Side-chain recognition between a helical minibinder and an NlpC/P60 domain

The target was an NlpC/P60 domain-containing protein from Pseudomonadota: MDIPYRYGGNTPKGGFDCSGLIVYVYNKAAGIKLPRTIQLMSTKGRSIEGQPPAPGDLVFFNTTGEKYSHAGIYVGQGRFVHAPSAGGTVRLDYITSPYWAAKFTEARRITP

The starting design was a minibinder of 73 residues: QESDEELAIKFLKVFAKLELENAKKDPEAYKKSKDIRILVSYLEKFLEAVEKGDRKAAKKYIKAFEKFEKKLQ

Structure prediction before any mutation:
């Protein structure tokens, strides 16, 4: 059961899409500016090539049939922060959950 | 160089602040749902622990938040 206050439009200035959230959180947490789109984000940093992710890694998923159609920020212990739909809900989900594990594309490390 | 745990806490701090700000924007949901109030309490305690530098407490409260949220699914 989802928490009711997370439904639609519950962000500081209107809805986040998934990349907008990543730009916001990454800037606030680490002071790093990322490109605005998932497609450009997918070209940044380096692939971790199946190694376990570390906090700060971007995690990419296939939610639409396109390999890089959704993304979030890994925060340790299997967890990632993301906005799962347009309209700005913010969630903490698990890469290891059946839904997200089945859709996983790759993780990329932005920090050196 | 930051450790993985310190970097994780930085990202989780921003997440917790966003969740608390969103909860304040819907005070009727907060009033009606004990579950929302419990989740909010864990996030507030997490942030307090982070501000005090109490990493043990911070880990405890974010874990409690996650366990409670999972139970609601």
């Amino acid at each position: 059961m989802d928490i009711p206050y997370r439904y639609g439009g519950n962000t500081p200035k209107g809805g986040f899409d998934c990349s907008g959230l990543i730009v916001y959180v990454y800037n606030k947490a680490a002071g790093i500016k990322l490109p605005r789109t998932i497609q450009l984000m997918s070209t940044k940093g380096r692939s971790i090539e199946g190694q376990p992710p570390a906090p700060g890694d971007l995690v990419f998923f296939n939610t639409t049939g396109e390999k890089y159609s959704h993304a979030g920020i890994y925060v340790g212990q299997g967890r990632f922060v993301h906005a799962p739909s347009a309209g700005g809900t913010v969630r903490l989900d698990y890469i290891t959950s059946p839904y997200w594990a089945a859709k996983f594309t790759e993780a990329r490390r932005i920090t050196p | 160089q930051e450790s993985d745990e310190e970097l994780a806490i930085k990202f989780l701090k921003v997440f917790a602040k966003l969740e608390l700000e969103n909860a304040k924007k819907d005070p009727e949901a907060y009033k009606k749902s004990k579950d929302i109030r419990i989740l909010v309490s864990y996030l507030e305690k997490f942030l307090e622990a982070v501000e005090k530098g109490d990493r043990k407490a911070a880990k405890k409260y974010i874990k409690a938040f996650e366990k409670f949220e999972k139970k609601l699914q």

The site combined a helical face of the target (Tyr24 to Ala29), a loop bearing Pro55, and strands carrying Ile73, Val75, Val81 and Leu92. The binder's first helix lay across this largely nonpolar surface, presenting Leu7, Phe11, Leu12, Val14, Phe15 and Leu18, while glutamates on its first and fourth helices paired with target Arg6 and Arg79. All structures and outcomes described here were computed, and none was measured experimentally. Substitutions always refer to the binder, and each variant was compared with its parent, the best design up to that point.

Glu19Asp left predicted binding essentially unchanged. In the first helix, Glu19 had formed a hydrogen bond to target Tyr5 and a salt bridge with Arg6. The shorter aspartate made neither and rested against target Met1 in a shifted pose, suggesting that these polar contacts contributed little. The starting design remained the parent.

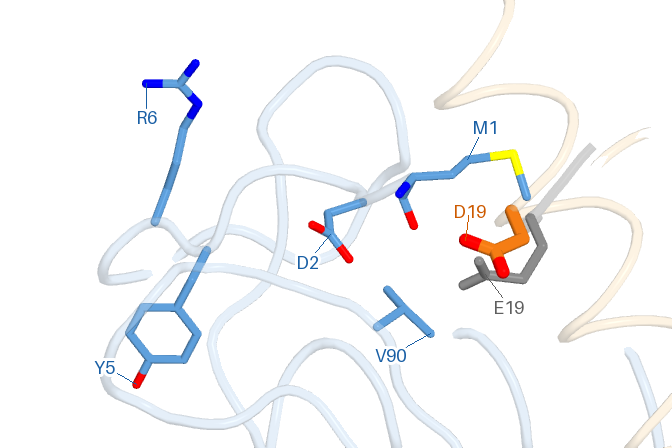
Glu19Asp near target Met1, Tyr5 and Arg6, with the old side chain in gray, the new one in orange and target residues in blue. Here and below, any dashes link polar atoms that lie close in one sampled model; the text follows the consensus of the predictions, so the two can differ.

Ile36Val was predicted to be tolerated. Ile36, in the third helix, had packed against target Tyr5, whereas valine, one carbon smaller, made no lasting contact. That contact appeared dispensable, but with no gain the substitution was not kept.

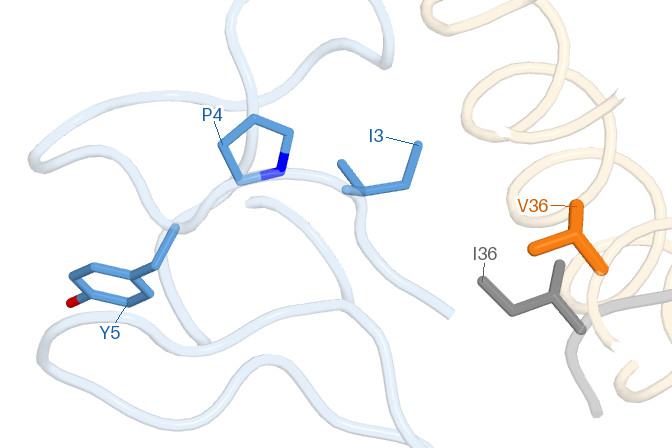
Ile36Val beside target Ile3, Pro4 and Tyr5.

With Lys10Met/Leu18Phe, the modelled interface deteriorated severely. In the parent's first helix, Lys10 had grazed target Ala29 and Leu18 had packed on Tyr24. The variant could not be placed reliably on the target, so the loss could not be traced to a particular contact or to either substitution.

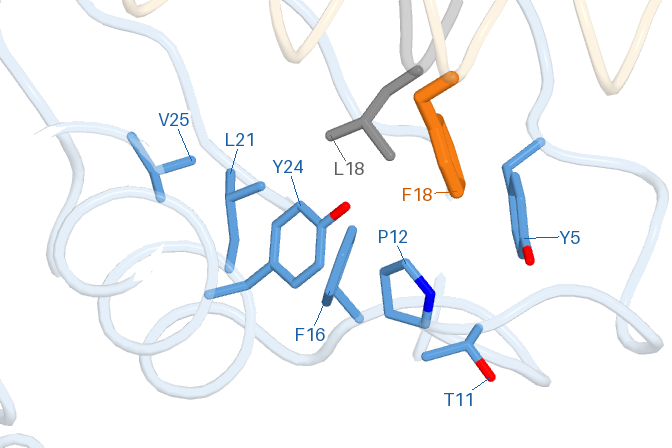
Leu18Phe among target Phe16, Leu21, Tyr24 and Val25.

Asp4Ser/Ala23Thr made no appreciable difference to predicted affinity and was not retained. Serine lay against target Pro55 as aspartate had, so this contact near the start of the first helix did not seem to need a charge. Neither residue at position 23 engaged the target steadily, while binder Lys10 settled against target Ala29.

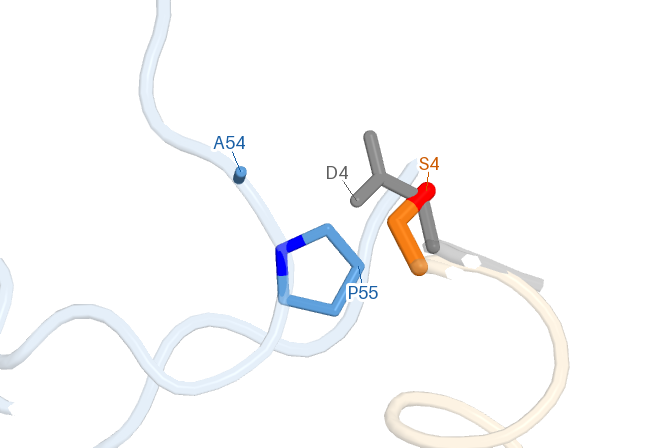
Asp4Ser beside target Ala54 and Pro55.

Phe15Gln/Glu69Ile was strongly disfavored by the calculation and gave no dependable pose. Phe15 had covered target Val81, Val90, Arg91 and Leu92, and Glu69, in the fourth helix, had paired with target Arg6. Placing a polar amide on that mostly hydrophobic patch was a plausible cause, although the simultaneous loss of the salt bridge prevented a firm assignment.

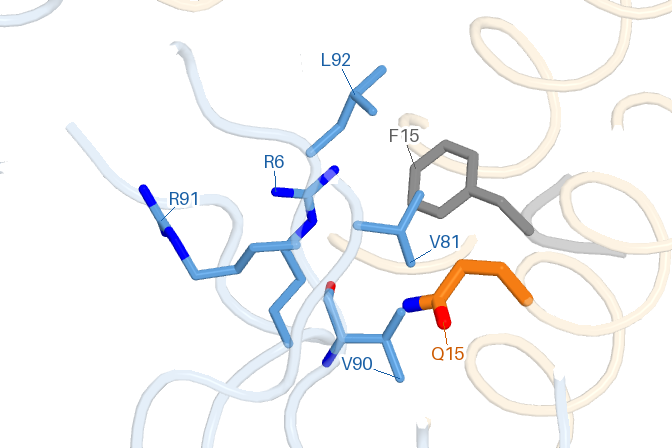
Phe15Gln near target Val81, Val90, Arg91 and Leu92, with the variant superimposed on the parent's pose.

Lys25Gly improved predicted binding and gave a new parent. Lys25, late in the first helix, had only brushed target Thr11 and Pro12. Glycine made no steady contact, and the binder shifted on the target. The contacts did not explain the gain, though removing a positive charge from the vicinity of target Lys13 may have helped.

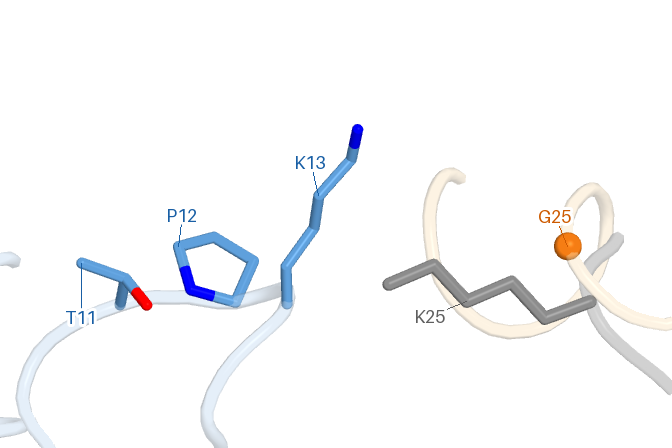
Lys25Gly beside target Thr11, Pro12 and Lys13.

Leu18Phe, now on its own, reduced predicted binding. In this parent, Leu18 touched target Ile3, Pro12, Phe16 and Tyr24. The ring kept Phe16 and Tyr24 but exchanged the others for Leu21 and Val90. As the pose moved, binder Lys10 gained a hydrogen bond to the backbone of target Ala29, and binder Phe11 lost target Val75. The bulkier residue probably fitted only by displacing the helix, and leucine was retained.

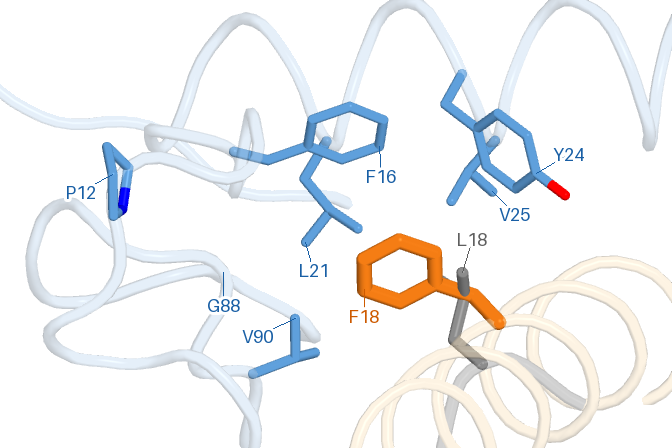
Leu18Phe among target Phe16, Leu21, Tyr24 and Val90.

Predicted affinity fell sharply with Phe11Leu. The phenyl ring had occupied a pocket formed by target Val25, Tyr26, Ala29, Gly56, Ile73 and Val75, and with leucine the model found no reliable binding arrangement. Hydrophobicity alone was evidently insufficient, and the pocket probably required the size and flat shape of the ring.

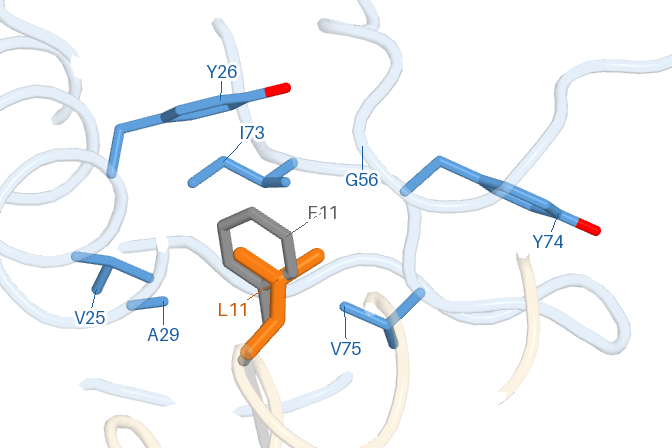
Phe11Leu among target Val25, Tyr26, Ala29, Gly56, Ile73 and Val75.

Leu12Ile was predicted to be damaging. From the first helix, Leu12 had bridged target Val75 and Leu92, but its isomer reached only Val75. Isoleucine branches at the beta carbon, closer to the backbone, which likely left too little bulk at the tip to span the two strand residues.

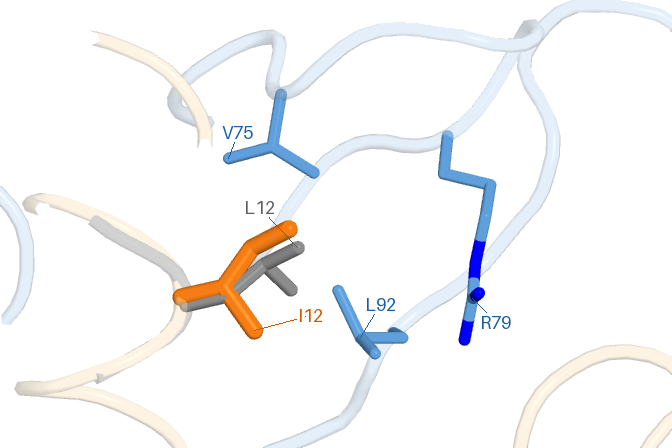
Leu12Ile near target Val75, Arg79 and Leu92.

The modelled interface improved with Leu7Val, which was carried forward. In the parent, Leu7 made only glancing contact with target Pro55, whereas valine packed against the proline ring. A compact, beta-branched side chain apparently suited the close approach of the first helix to this loop.

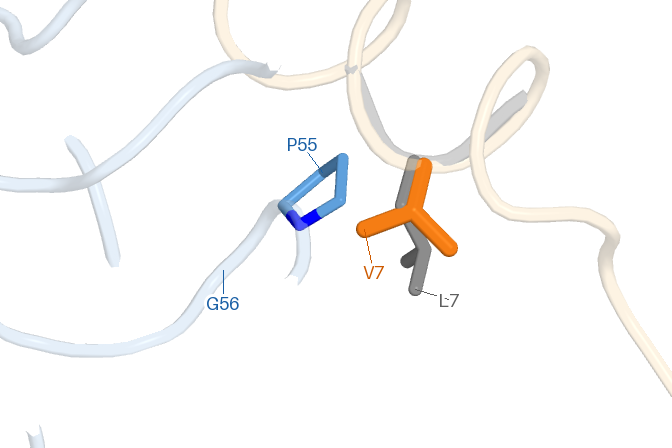
Leu7Val beside target Pro55 and Gly56.

Val7Thr had a negligible effect on predicted binding, and valine stayed. Threonine has nearly the same shape, with a hydroxyl in place of one methyl, and it too packed on target Pro55. Shape therefore seemed to matter more here than strict hydrophobicity.

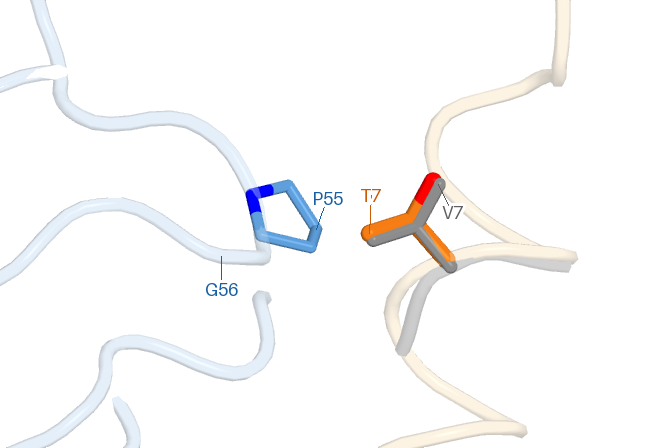
Val7Thr beside target Pro55 and Gly56.

Asn22Gln/Lys63Asp was favored by the calculation and became the parent. Asn22 had lain along target Met1 to Ile3, hydrogen bonding to the backbone of Asp2 and Ile3, and glutamine kept no stable contact. On the fourth helix, Lys63 had skimmed target Gln77, whereas Asp63 formed a salt bridge with Arg79. Binder Glu66 gave up its own bridge to that arginine and packed on target Tyr94. The charge reversal suited the nearby arginine, but its contribution was not isolated.

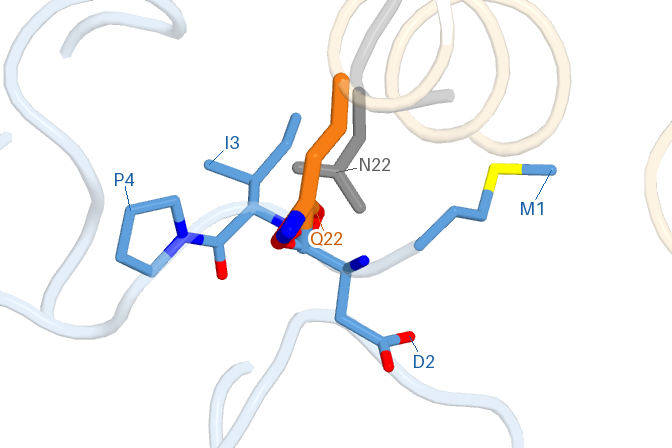
Asn22Gln beside target Met1, Asp2, Ile3 and Pro4.

Predicted affinity rose with Ala8Ser/Glu19Ala/Glu69Gln/Lys70Gln, and the whole set was kept. Ser8 preserved alanine's packing on target Pro55 and added a hydrogen bond to the backbone of Val75. Position 19 remained marginal, close to target Val90. Where Glu69 had scarcely reached target Leu92, Gln69 packed on Arg91 and Leu92 and hydrogen bonded to the Leu92 backbone. Gln70 traded lysine's packing on target Tyr94 for hydrogen bonds to Asp93 and the same backbone. The pose shifted, and binder Lys10 left target Ala29. Amides can both donate and accept hydrogen bonds, which suits an exposed strand, but no single substitution could be credited.

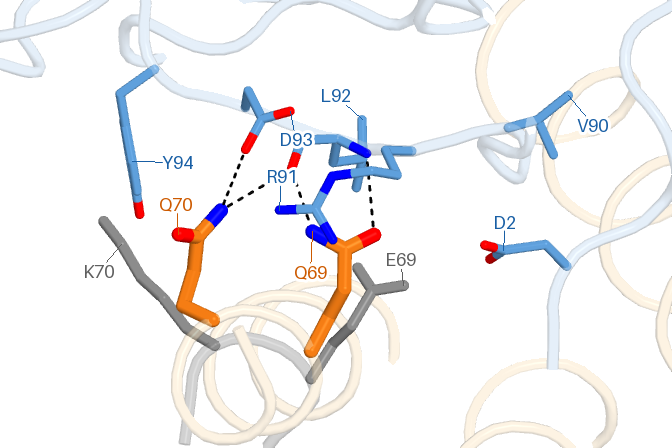
Glu69Gln and Lys70Gln along target Val90, Arg91, Leu92, Asp93 and Tyr94.

Glu66Ala was predicted to be advantageous and was adopted. Glu66 had packed on target Arg79, Leu92 and Tyr94 and hydrogen bonded to the tyrosine. Alanine touched only Arg79, while binder Gln70 now packed on Tyr94. Removing a partly buried carboxylate that had lost its salt bridge may have lowered the cost of shedding water and made room for the glutamine.

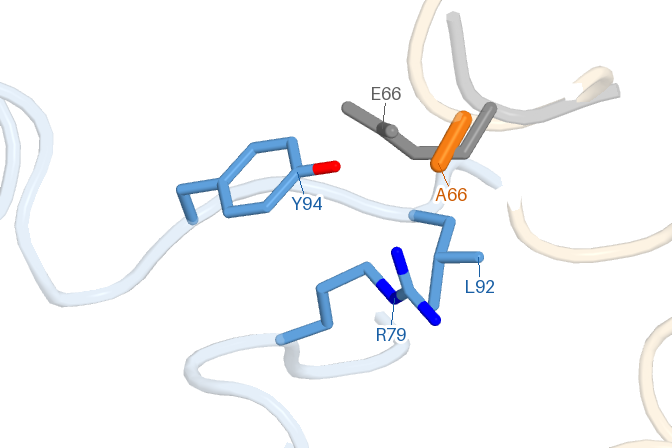
Glu66Ala among target Arg79, Leu92 and Tyr94.

Predicted binding was unchanged by Glu21Asp, which was not kept. Neither acid at this first-helix position contacted the target consistently. Elsewhere, binder Lys10 regained target Ala29 and binder Leu18 lost target Val90, with no evident net effect.

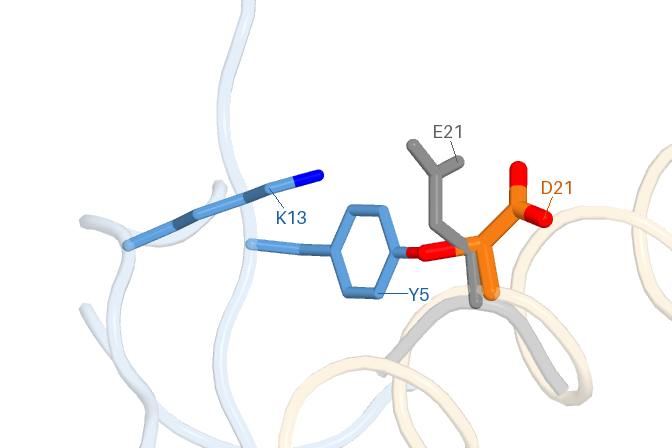
Glu21Asp near target Tyr5 and Lys13.

The calculation neither favored nor disfavored Gln69Asp, so glutamine remained. Aspartate replaced the hydrogen bond to the backbone of target Leu92 with a salt bridge to Arg91, but also came close to the like charge of Asp93. On the binder, Gln73 took over from Gln70 in bonding to Asp93, and Leu18 lost target Val90. The gains and losses presumably offset each other.

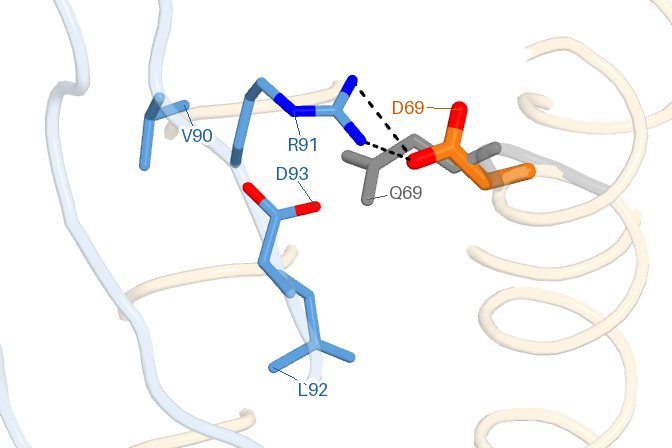
Gln69Asp beside target Arg91, Leu92 and Asp93.

Gly25Gln was neutral for predicted affinity and left the parent in place. Glutamine lightly touched target Pro12 and Lys13, where glycine had made no steady contact. The earlier gain at this position thus seemed to reflect the removal of lysine more than any special property of glycine.

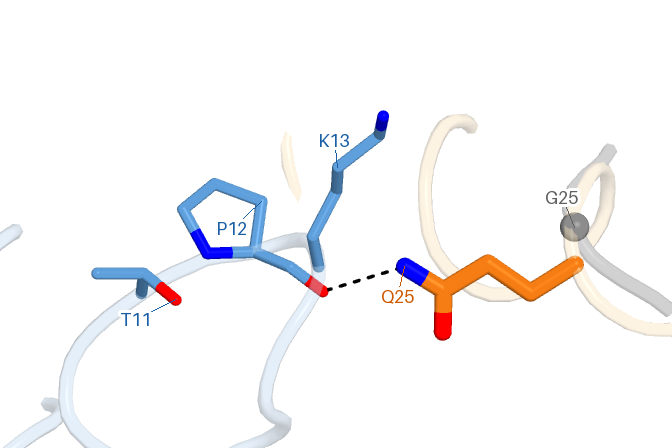
Gly25Gln beside target Thr11, Pro12 and Lys13.

Leu12Val/Ile62Tyr lowered predicted affinity. Like isoleucine before it, valine at position 12 held target Val75 but lost Leu92. Tyr62, in the fourth helix, packed on Leu92 as Ile62 had. Binder Phe11 and Leu18 also lost target Val25 and Val90, respectively, while binder Lys10 gained target Ala29. The result was consistent with a need for leucine's reach, although the tyrosine may have contributed.

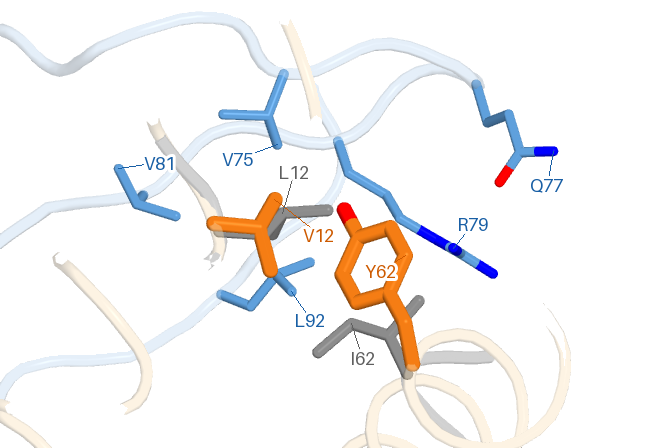
Leu12Val and Ile62Tyr near target Val75, Arg79, Val81 and Leu92.

Phe11Trp/Phe15Trp/Glu21Asp/Gln69Gly greatly reduced predicted binding. Trp11 kept the phenylalanine's contacts and extended to target Ala30 and Pro55, Trp15 covered the same patch as Phe15, and position 21 stayed clear of the target. Gly69 lost the glutamine's contacts with target Arg91 and Leu92. In addition, binder Leu12, Leu18 and Gln70 lost their respective contacts with target Leu92, Val90 and Asp93. The larger rings may have propped the interface apart, and glycine may have weakened the fourth helix, but these effects could not be separated.

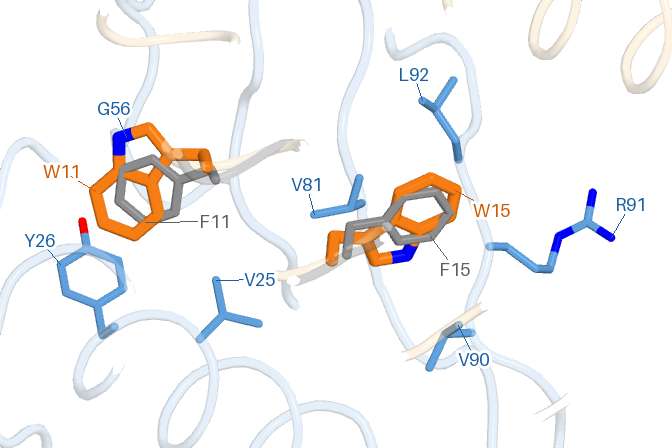
Phe11Trp and Phe15Trp among target Val25, Tyr26, Gly56, Val81, Val90, Arg91 and Leu92.

The best design overall was the parent established by Glu66Ala: QESDEEVSIKFLKVFAKLALEQAKGDPEAYKKSKDIRILVSYLEKFLEAVEKGDRKAAKKYIDAFAKFQQKLQ

It carried Leu7Val/Ala8Ser/Glu19Ala/Asn22Gln/Lys25Gly/Lys63Asp/Glu66Ala/Glu69Gln/Lys70Gln and was predicted to bind far better than the starting design, with a confidently modelled interface. In this complex, binder Gln22 had found partners, packing on target Thr89 and Val90 and hydrogen bonding to the backbone of Gly88 and Val90.

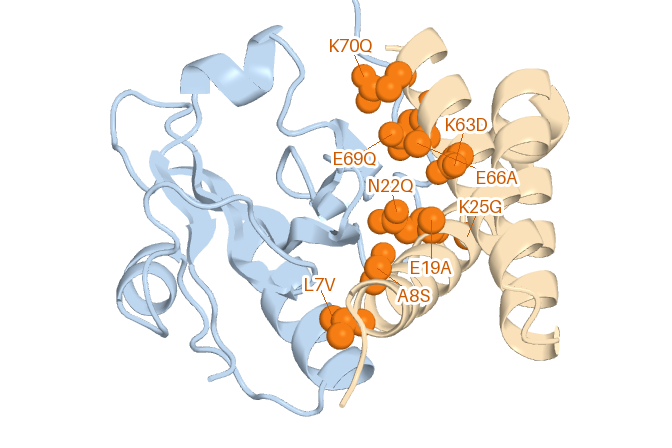
The final complex, with the target in pale blue, the binder in pale orange and side chains that differ from the start as orange spheres.

For this target, the predictions favored a closely fitted hydrophobic face on the binder's first helix. It comprised Phe11 in the pocket between target Val25 and Ile73, Phe15 over target Val81 and Val90 to Leu92, Leu12 spanning target Val75 and Leu92, and Leu18 against target Phe16 and Tyr24. Val14 was not varied but also packed on the target helix. Beside target Pro55, position 7 was best filled by a small beta-branched residue.

Around this core, the calculation favored a small side chain at binder position 66 and, as parts of combined changes, serine at 8 near the backbone of target Val75, aspartate at 63 opposite target Arg79, and glutamines at 22, 69 and 70 along target Gly88 to Tyr94. Aspartate served about as well at 69. The predictions argued against leucine at 11, beta branching at 12, phenylalanine at 18, lysine at 25 and, less conclusively, a polar residue at 15 or tryptophans at 11 and 15 together.